# Shaping a nanobody against a CdiI immunity protein

A tyrosine on one of the target's helices stood out in the modelled binding site, because the starting nanobody both packed against it and hydrogen-bonded to it. The target was a CdiI immunity protein domain-containing protein from Thermoactinomyces. All structures and binding outcomes here came from prediction, and none was measured.

Target: MKNLNIQEVRRLGRDYICAVRAYYDYSFEHSYDNYADVLLDEMLEKEDIFIESALEFFRESMPEDTYQTLKRYWKSTELSLQDRLIDTLLRMAKVPVS

Starting nanobody: QVQLQESGGGLVQAGGSLRLSCAASGSISDFRLSGWYRQAPGKQREFVAISTSIFTGAAGSVKGRFTISRDNAKNTVYLQMNSLEPEDTAVYYCNVVQGRKKYWGQGTQVTVSA

Folding the sequences together gives this model.
Amino acid sequence: MKNLNIQEVRRLGRDYICAVRAYYDYSFEHSYDNYADVLLDEMLEKEDIFIESALEFFRESMPEDTYQTLKRYWKSTELSLQDRLIDTLLRMAKVPVS
Amino acid sequence: QVQLQESGGGLVQAGGSLRLSCAASGSISDFRLSGWYRQAPGKQREFVAISTSIFTGAAGSVKGRFTISRDNAKNTVYLQMNSLEPEDTAVYYCNVVQGRKKYWGQGTQVTVSA
């Protein structure tokens, strides 16, 4: 059983946004080197963790077949099917993107 | 498995415009990130622009002049380059991320004459 609450979901959302900014800020001043690659990998991992955790936390706020569909497509390579999923989850968790 | 082919480069006079294309052999609807980098002779590959689910940005030297976009129906990532300057002369590379895998194109030459 996961010990997940809205504050933890919000923290994961903020961690994800920070990882996106870190990759962008580093790229602004550097070539694509090994550290840029590390930052990109961290961004991808934080994205996965946030999406999975937010979907599980908000599961009761949606029909079960909707939840299963989103969980399946997020884990696949078909991210465009839910182009706004991340934005929706950040809004539901009240994590501002700045 | 994903192969990228850039096109649309060439010779253009300063002040001109070009649109670079990056065609993918897979479905670009699966890409978590699309980006453009460039490399001038004797220099390192530098950032030009990226697009993610929540963020689109460009390097300061090209901000306001270059715009990244994509067309999922055509399976193509674009870089619209306006107000070109000789300092923009470089080989331009697209990159994409699908799942956890990163892919780079072979590059297309852009040359801006004074």
């Amino acid at each position: 059983m996961k010990n997940l609450n809205i504050q933890e979901v919000r923290r994961l959302g903020r961690d994800y946004i920070c990882a996106v900014r870190a990759y962008y800020d580093y790229s602004f001043e550097h070539s694509y080197d090994n550290y840029a690659d590390v930052l990109l990998d961290e961004m991808l991992e934080k994205e996965d963790i946030f999406i999975e955790s937010a979907l599980e936390f908000f599961r009761e706020s949606m029909p079960e077949d909707t939840y299963q569909t989103l969980k399946r497509y997020w884990k696949s390579t078909e991210l465009s099917l839910q182009d706004r999923l991340i934005d929706t989850l950040l809004r539901m968790a009240k994590v501002p993107v700045s | 498995q994903v192969q990228l082919q850039e096109s649309g480069g060439g010779l253009v006079q300063a002040g001109g415009s070009l649109r670079l294309s990056c065609a993918a052999s897979g479905s670009i609807s699966d890409f978590r990130l699309s980006g453009w980098y460039r490399q001038a002779p004797g220099k390192q590959r530098e950032f030009v622009a990226i697009s993610t689910s929540i963020f689109t940005g460009a390097a300061g030297s090209v901000k306001g002049r270059f715009t990244i976009s994509r067309d999922n129906a055509k399976n193509t990532v674009y870089l619209q380059m306006n107000s070109l300057e000789p300092e923009d002369t470089a080989v331009y590379y697209c990159n994409v991320v699908q799942g956890r895998k990163k892919y780079w194109g072979q590059g297309t030459q852009v040359t801006v004459s004074a």

Residues were numbered sequentially along each chain, without an antibody scheme. That tyrosine, target Tyr24, lay among the aromatic Tyr16, Tyr23, Phe28 and Tyr32. Another stretch of the target mixed Leu40 and Leu44 with the acidic Asp37, Glu47 and Asp48. Every replacement was in the binder, and each variant was built on and compared with the working design, the best so far.

## 1. Ser53Gly + Gly57Asp + Ala58Glu

In CDR2, Ser53 rested on target Ile86, Gly57 grazed target Tyr24, and the Ala58 backbone hydrogen-bonded to that tyrosine. The variant was computed to be strongly unfavorable. Binder Asp57 took over bonding to the tyrosine, but Gly53 and Glu58 made only faint contact. The nanobody shifted and its Arg32 left target Leu44, so the damage probably spread beyond the edited loop.

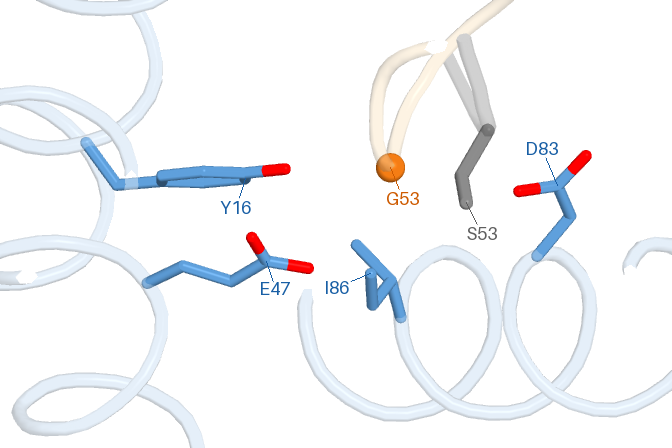
Ser53Gly is shown with the old residue gray, the new one orange, and target Tyr16, Glu47, Asp83 and Ile86 blue. Each close-up shows one of several predicted models, with close polar atoms joined by dashes; some don't hold up in repeat predictions, and the text doesn't count them.

## 2. Arg32Leu + Val97Arg

Arg32 in CDR1 formed salt bridges with target Glu47 and Asp48 and bonded to the backbone of target Leu44, a residue that Val97 in CDR3 also touched. The pair was predicted to destabilize the complex greatly, and no reliable pose emerged. Leucine could form no salt bridge, while arginine may have suited the nonpolar contact poorly.

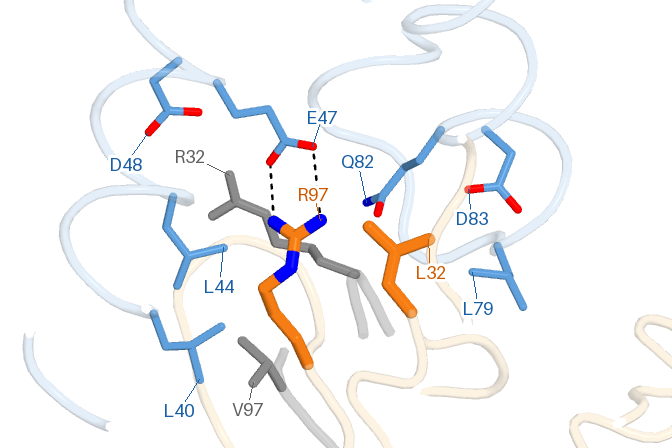
Arg32Leu + Val97Arg is shown with target Leu40, Leu44, Glu47 and Asp48.

## 3. Leu33Arg + Ile50Val + Gly57Ser

Leu33 lay against target Tyr23 and Met43, and Ile50 against target Tyr23 and Tyr24, with Gly57 skimming the latter. This combination was computed to be highly unfavorable. The binder could not be placed with confidence, perhaps because a hydrophobic patch had gained a charge and lost some packing.

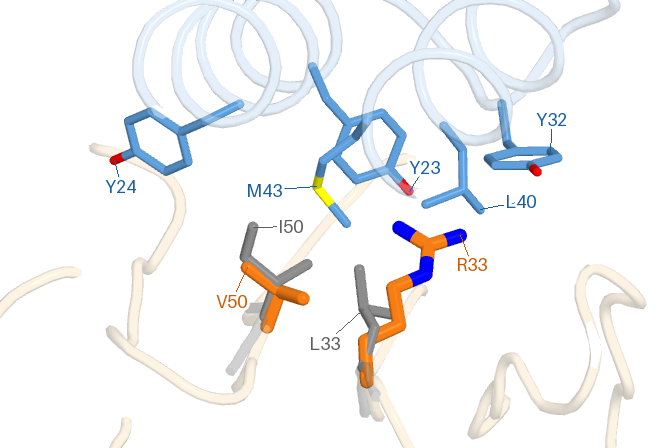
Leu33Arg + Ile50Val is laid onto the earlier design's pose beside target Tyr23, Tyr24 and Met43.

## 4. Arg32Thr + Gly57Ile

Arg32 engaged target Leu44, Glu47 and Asp48, whereas Gly57 hardly met target Tyr24. These replacements were predicted to destabilize the complex severely, leaving its geometry uncertain. Short, neutral threonine presumably could not stand in for arginine, although bulk at position 57 may also have hurt.

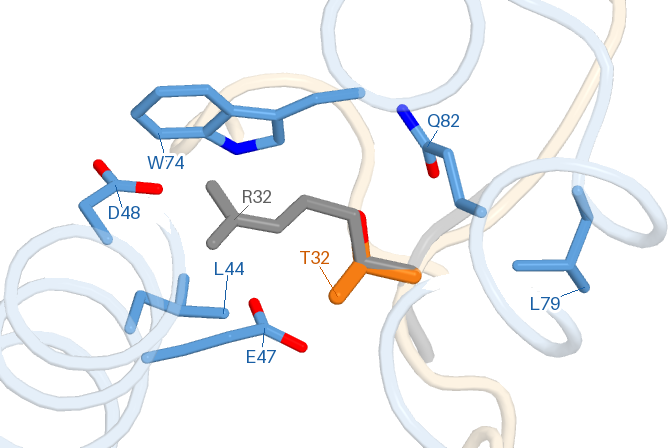
Arg32Thr is shown with target Leu44, Glu47 and Asp48.

## 5. Ser53Trp + Lys102Asn

Ser53 touched target Ile86, and Lys102 in CDR3 lay on target Leu40 while pairing with target Asp37 and Asp41. The result was computed to be very unfavorable, with no dependable pose. Tryptophan may have been too large for its place, or asparagine too short to reach the acids.

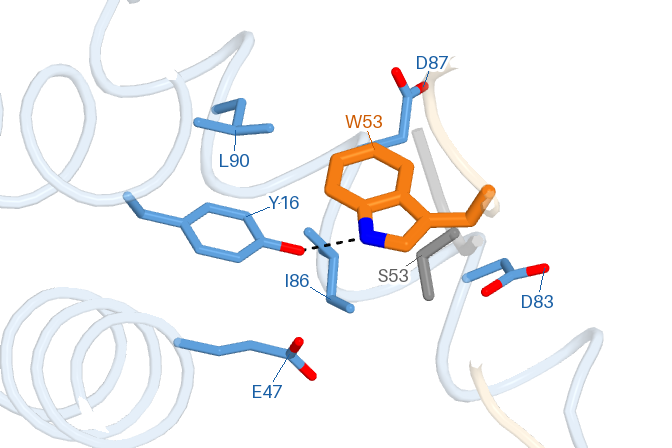
Ser53Trp is shown with target Tyr16, Asp83, Ile86 and Leu90.

## 6. Ile28Val + Lys102Gln

Ile28 had no steady partner, and Lys102 made salt bridges to target Asp37 and Asp41. Predicted to stabilize the complex, this variant became the working design. Gln102 hydrogen-bonded to target Asp37 and stayed on target Leu40, suggesting that a long polar side chain sufficed without charge. Val28 only brushed target Thr77, but binder Asp30 gained bonds to the target backbone at Ser80 and Leu81. Either replacement could have supplied the benefit.

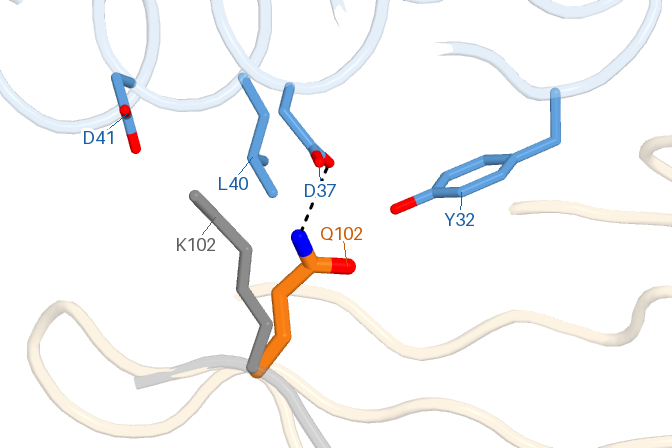
Lys102Gln is shown with target Tyr32, Asp37, Leu40 and Asp41.

## 7. Asp30Thr + Ala59Val

Asp30 now bonded to the target backbone from Ser80 to Gln82, and Ala59 touched target Phe28. The change was computed to be about neutral and was not kept. Thr30 bonded to the backbone of target Glu78 instead, and Val59 spread over target Tyr24, Ser27 and Phe28. Gains and losses apparently balanced.

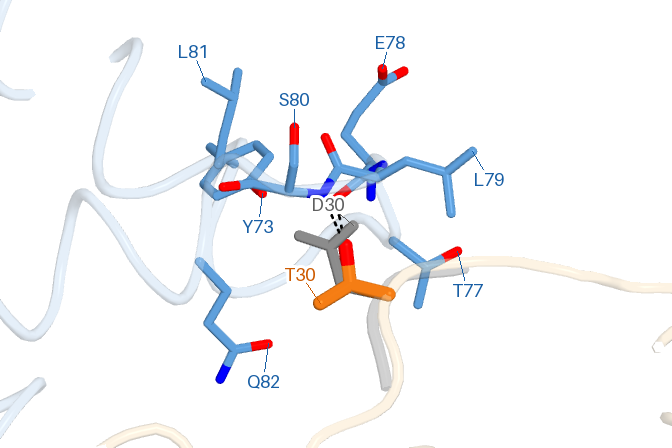
Asp30Thr is shown with target Glu78, Ser80, Leu81 and Gln82.

## 8. Asp30Tyr + Ser53Gly

Asp30 held the same stretch of backbone, while Ser53 bonded to target Asp83 and touched target Ile86. Together the replacements were predicted to destabilize the complex. Both new residues made only glancing contacts, and binder Ile54 left target Ile17, Val20 and Val97. Losing these polar attachments probably loosened the neighboring hydrophobic packing.

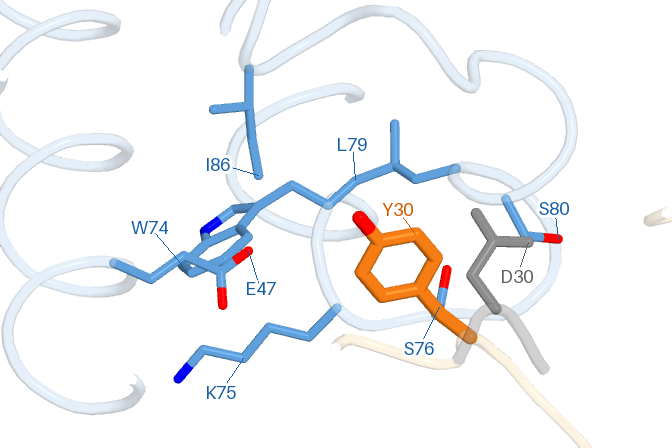
Asp30Tyr is shown with target Trp74, Lys75, Ser76 and Ser80.

## 9. Thr52Asn + Arg100Asp

Thr52 touched target Met43, while Arg100 lay on target Leu44 and paired with target Glu45 and Asp48. The variant was computed to be favorable, and both replacements were carried forward. Asn52 hydrogen-bonded to target Tyr16 and, through its backbone, to target Tyr24. Asp100 formed a salt bridge with target Lys75, though it sat near the like-charged target Asp48. The new bonds may have outweighed that repulsion, but neither replacement was tested alone.

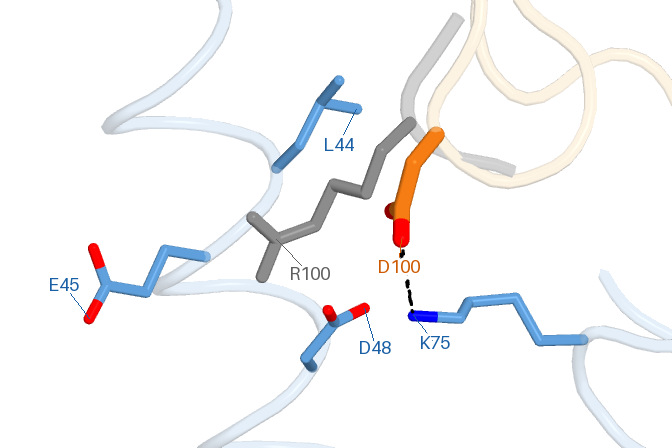
Arg100Asp is shown with target Leu44, Glu45, Asp48 and Lys75.

## 10. Asp30Glu + Val97Ile

Asp30 bonded to target Ser80, Leu81 and Gln82, and binder Val97 sat against target Leu40 and Leu44. Enlarging both was computed to be unfavorable. Ile97 kept the leucine contacts, but Glu30 merely rested on target Gln82, and binder Gln102 lost target Asp37 and Leu40. The extra carbons may have upset the spacing for hydrogen bonds.

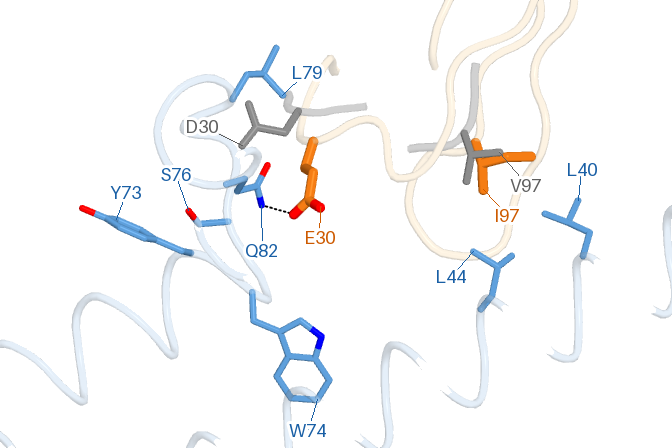
Asp30Glu + Val97Ile is shown with target Leu40, Leu44, Leu79 and Gln82.

## 11. Asp30Asn + Ile54Val

Asp30 held target Ser80 through Gln82, and Ile54 touched target Leu90 and Val97. Predicted stability was essentially unchanged, so the working design stood. Asn30 bonded to target Gln82, and Val54 settled on target Tyr16, Ile17 and Val20. Each conservative replacement seemed to find comparable contacts.

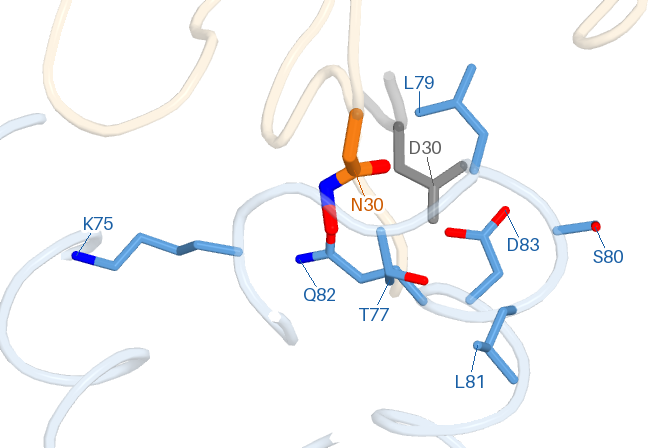
Asp30Asn is shown with target Leu79, Ser80, Leu81 and Gln82.

## 12. Phe55Tyr + Thr56Asn

Phe55 nestled among target Ile17, Val20, Arg21, Tyr24 and Val97, while Thr56 scarcely reached target Tyr24. The pair was computed to be roughly neutral and was set aside. Tyr55 kept the packing and added hydrogen bonds to target Arg21 and the backbone of target Val97. These may only have repaid the cost of stripping water from the hydroxyl.

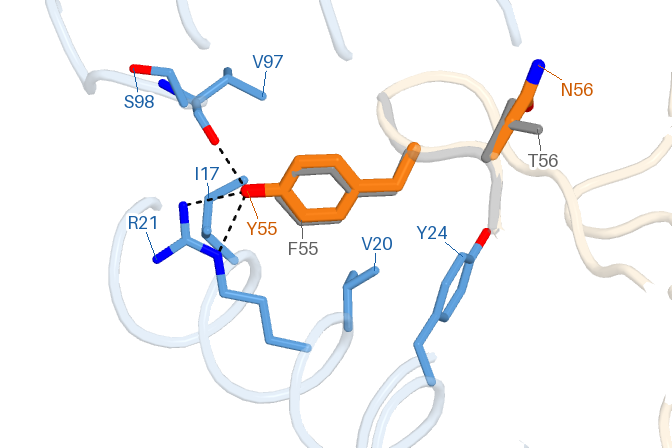
Phe55Tyr + Thr56Asn is shown with target Val20, Arg21, Tyr24 and Val97.

## 13. Asp30Asn + Phe31Ile + Phe55Leu

Asp30 bonded to target Ser80 through Gln82, Phe31 grazed target Asp83, and Phe55 covered the patch around target Val20. The trio was predicted to stabilize the complex and entered the working design. Asn30 made a backbone-to-backbone bond with target Ser76, Ile31 met target Leu79, and Leu55 retained target Val20, Arg21 and Tyr24. Binder Ser53 also regained its bond to target Asp83. Since Asp30Asn had appeared in a neutral variant, the aliphatic replacements plausibly contributed, though neither was isolated.

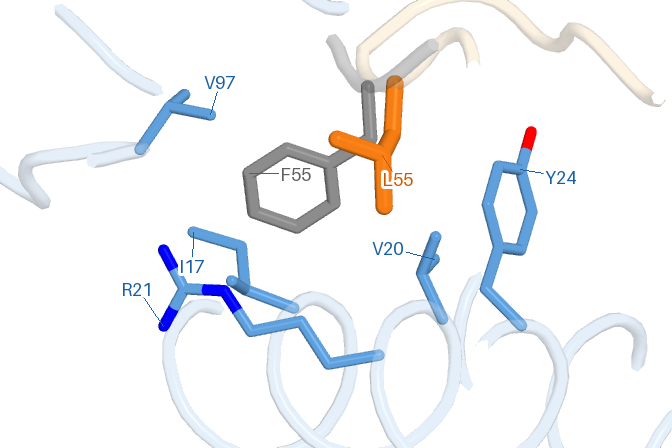
Phe55Leu is shown with target Ile17, Val20, Arg21, Tyr24 and Val97.

## 14. Ser53Asp + Leu55Tyr

Ser53 hydrogen-bonded to target Asp83, and Leu55 lay against target Val20, Arg21 and Tyr24. This variant was computed to be unfavorable. Tyr55 repeated the contacts it had made in variant 12, whereas Asp53 put a negative charge beside target Asp83. Repulsion in place of a hydrogen bond was the likelier cause.

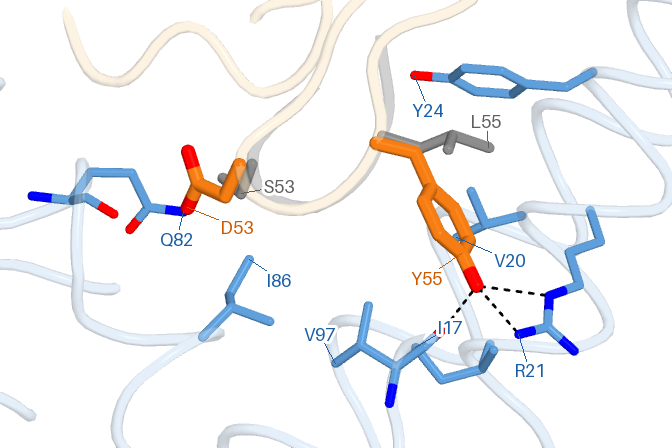
Ser53Asp + Leu55Tyr is shown with target Arg21, Tyr24, Gln82 and Ile86.

## 15. Ile31Tyr + Gln102Ile

Ile31 touched target Leu79, and Gln102 bonded to target Tyr32 and Asp37. The replacements were predicted to destabilize the complex greatly, and no trustworthy pose remained. Isoleucine could not reproduce glutamine's side-chain hydrogen bonds, a plausible cause, although the tyrosine may also have fitted badly.

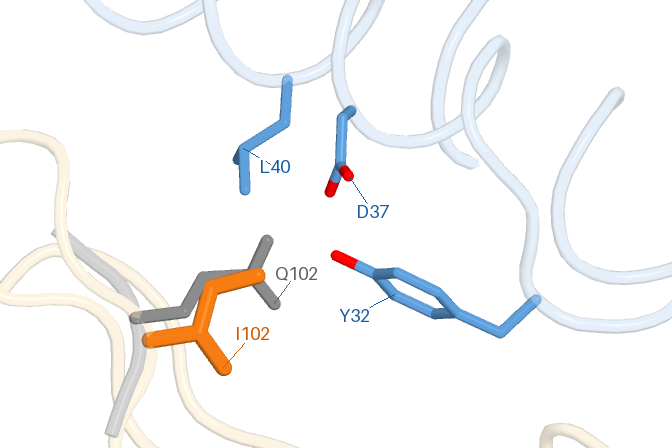
Gln102Ile is shown with target Tyr32, Asp37 and Leu40.

## 16. Ser53Asp + Leu55Val + Val97Ala

Ser53 bonded to target Asp83, Leu55 covered target Val20 and Tyr24, and binder Val97 met target Leu40 and Leu44. The set was computed to be strongly unfavorable. With the pose unresolved, a reasonable guess was that charge repulsion combined with thinner hydrophobic packing.

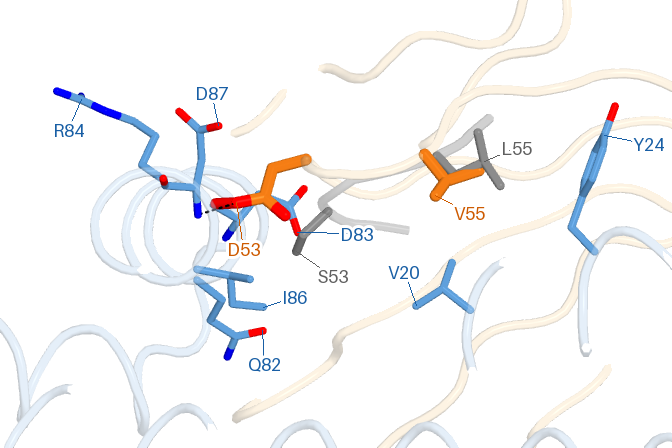
Ser53Asp + Leu55Val is shown with target Val20, Tyr24, Asp83 and Ile86.

## 17. Leu55Ile + Ala58Val

Leu55 contacted target Val20, Arg21 and Tyr24, and Ala58 lightly brushed target Phe28. The pair was predicted to destabilize the complex. Both positions kept their partners, and Ile55 added target Val97, so local contacts did not explain the result. Elsewhere, some contacts formed and others broke, including that of binder Trp104 with target Tyr32.

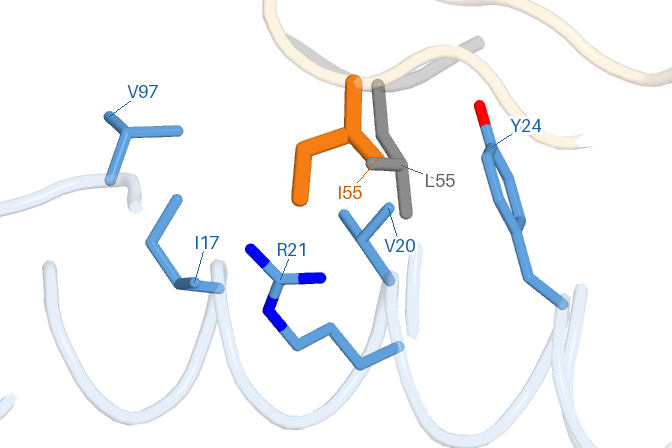
Leu55Ile is shown with target Val20, Arg21, Tyr24 and Val97.

## 18. Ile31Thr + Arg32Tyr + Ile50Ser

Ile31 touched target Leu79, Arg32 paired with target Glu47 and Asp48, and Ile50 lay among target Tyr23, Tyr24 and Phe28. Computed to be highly unfavorable, the variant had no credible pose. It probably suffered from giving up salt bridges and nonpolar surface at once.

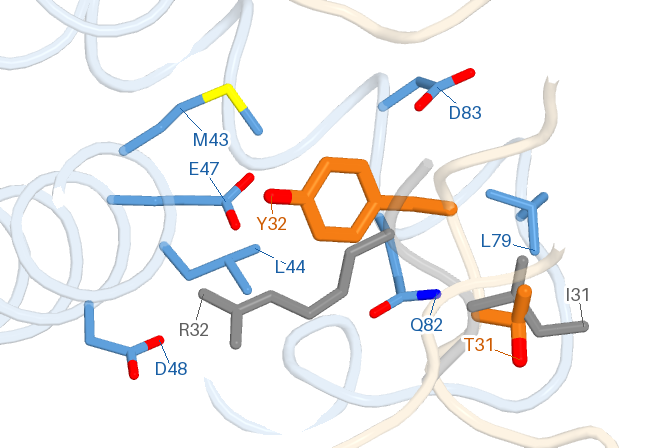
Ile31Thr + Arg32Tyr is laid onto the earlier design's pose beside target Leu44, Glu47, Asp48 and Leu79.

## What the target wanted from a binder

Variant 13 was the best overall, with a confidently modelled interface, and was computed to be far more favorable than the start. It carried Ile28Val + Asp30Asn + Phe31Ile + Thr52Asn + Phe55Leu + Arg100Asp + Lys102Gln.

Final nanobody: QVQLQESGGGLVQAGGSLRLSCAASGSVSNIRLSGWYRQAPGKQREFVAISNSILTGAAGSVKGRFTISRDNAKNTVYLQMNSLEPEDTAVYYCNVVQGDKQYWGQGTQVTVSA

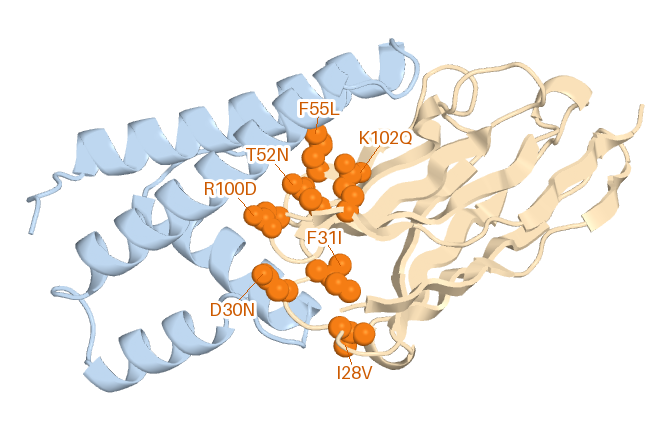
The final complex is shown with the target pale blue, the binder pale orange, and side chains that differ from the start as orange spheres.

The predictions favored aliphatic side chains on the target's hydrophobic surfaces. Binder Leu33, Ile50, Ile54 and Leu55 covered the region around target Val20, Tyr23 and Tyr24, binder Val97 met target Leu40 and Leu44, and binder Ile31 met target Leu79. The nanobody's framework residues Tyr37, Phe47 and Trp104, never varied, gathered around target Tyr32.

Among the binder's polar positions, the predictions favored arginine at 32 for target Glu47 and Asp48, serine at 53 for target Asp83, and glutamine at 102 for target Tyr32 and Asp37. Position 30 accepted short polar residues. Binder Asn52 bonded to target Tyr24, while Asp100, which arrived with it, had no steady contact in the final model.

Because replacements always came in groups, each preference remained an inference. On that evidence, the predictions argued against removing binder Arg32, adding charge at 33, shrinking 50, enlarging 30, moving away from valine at 97, placing glycine, tryptophan or aspartate at 53, or using a short or nonpolar side chain at 102.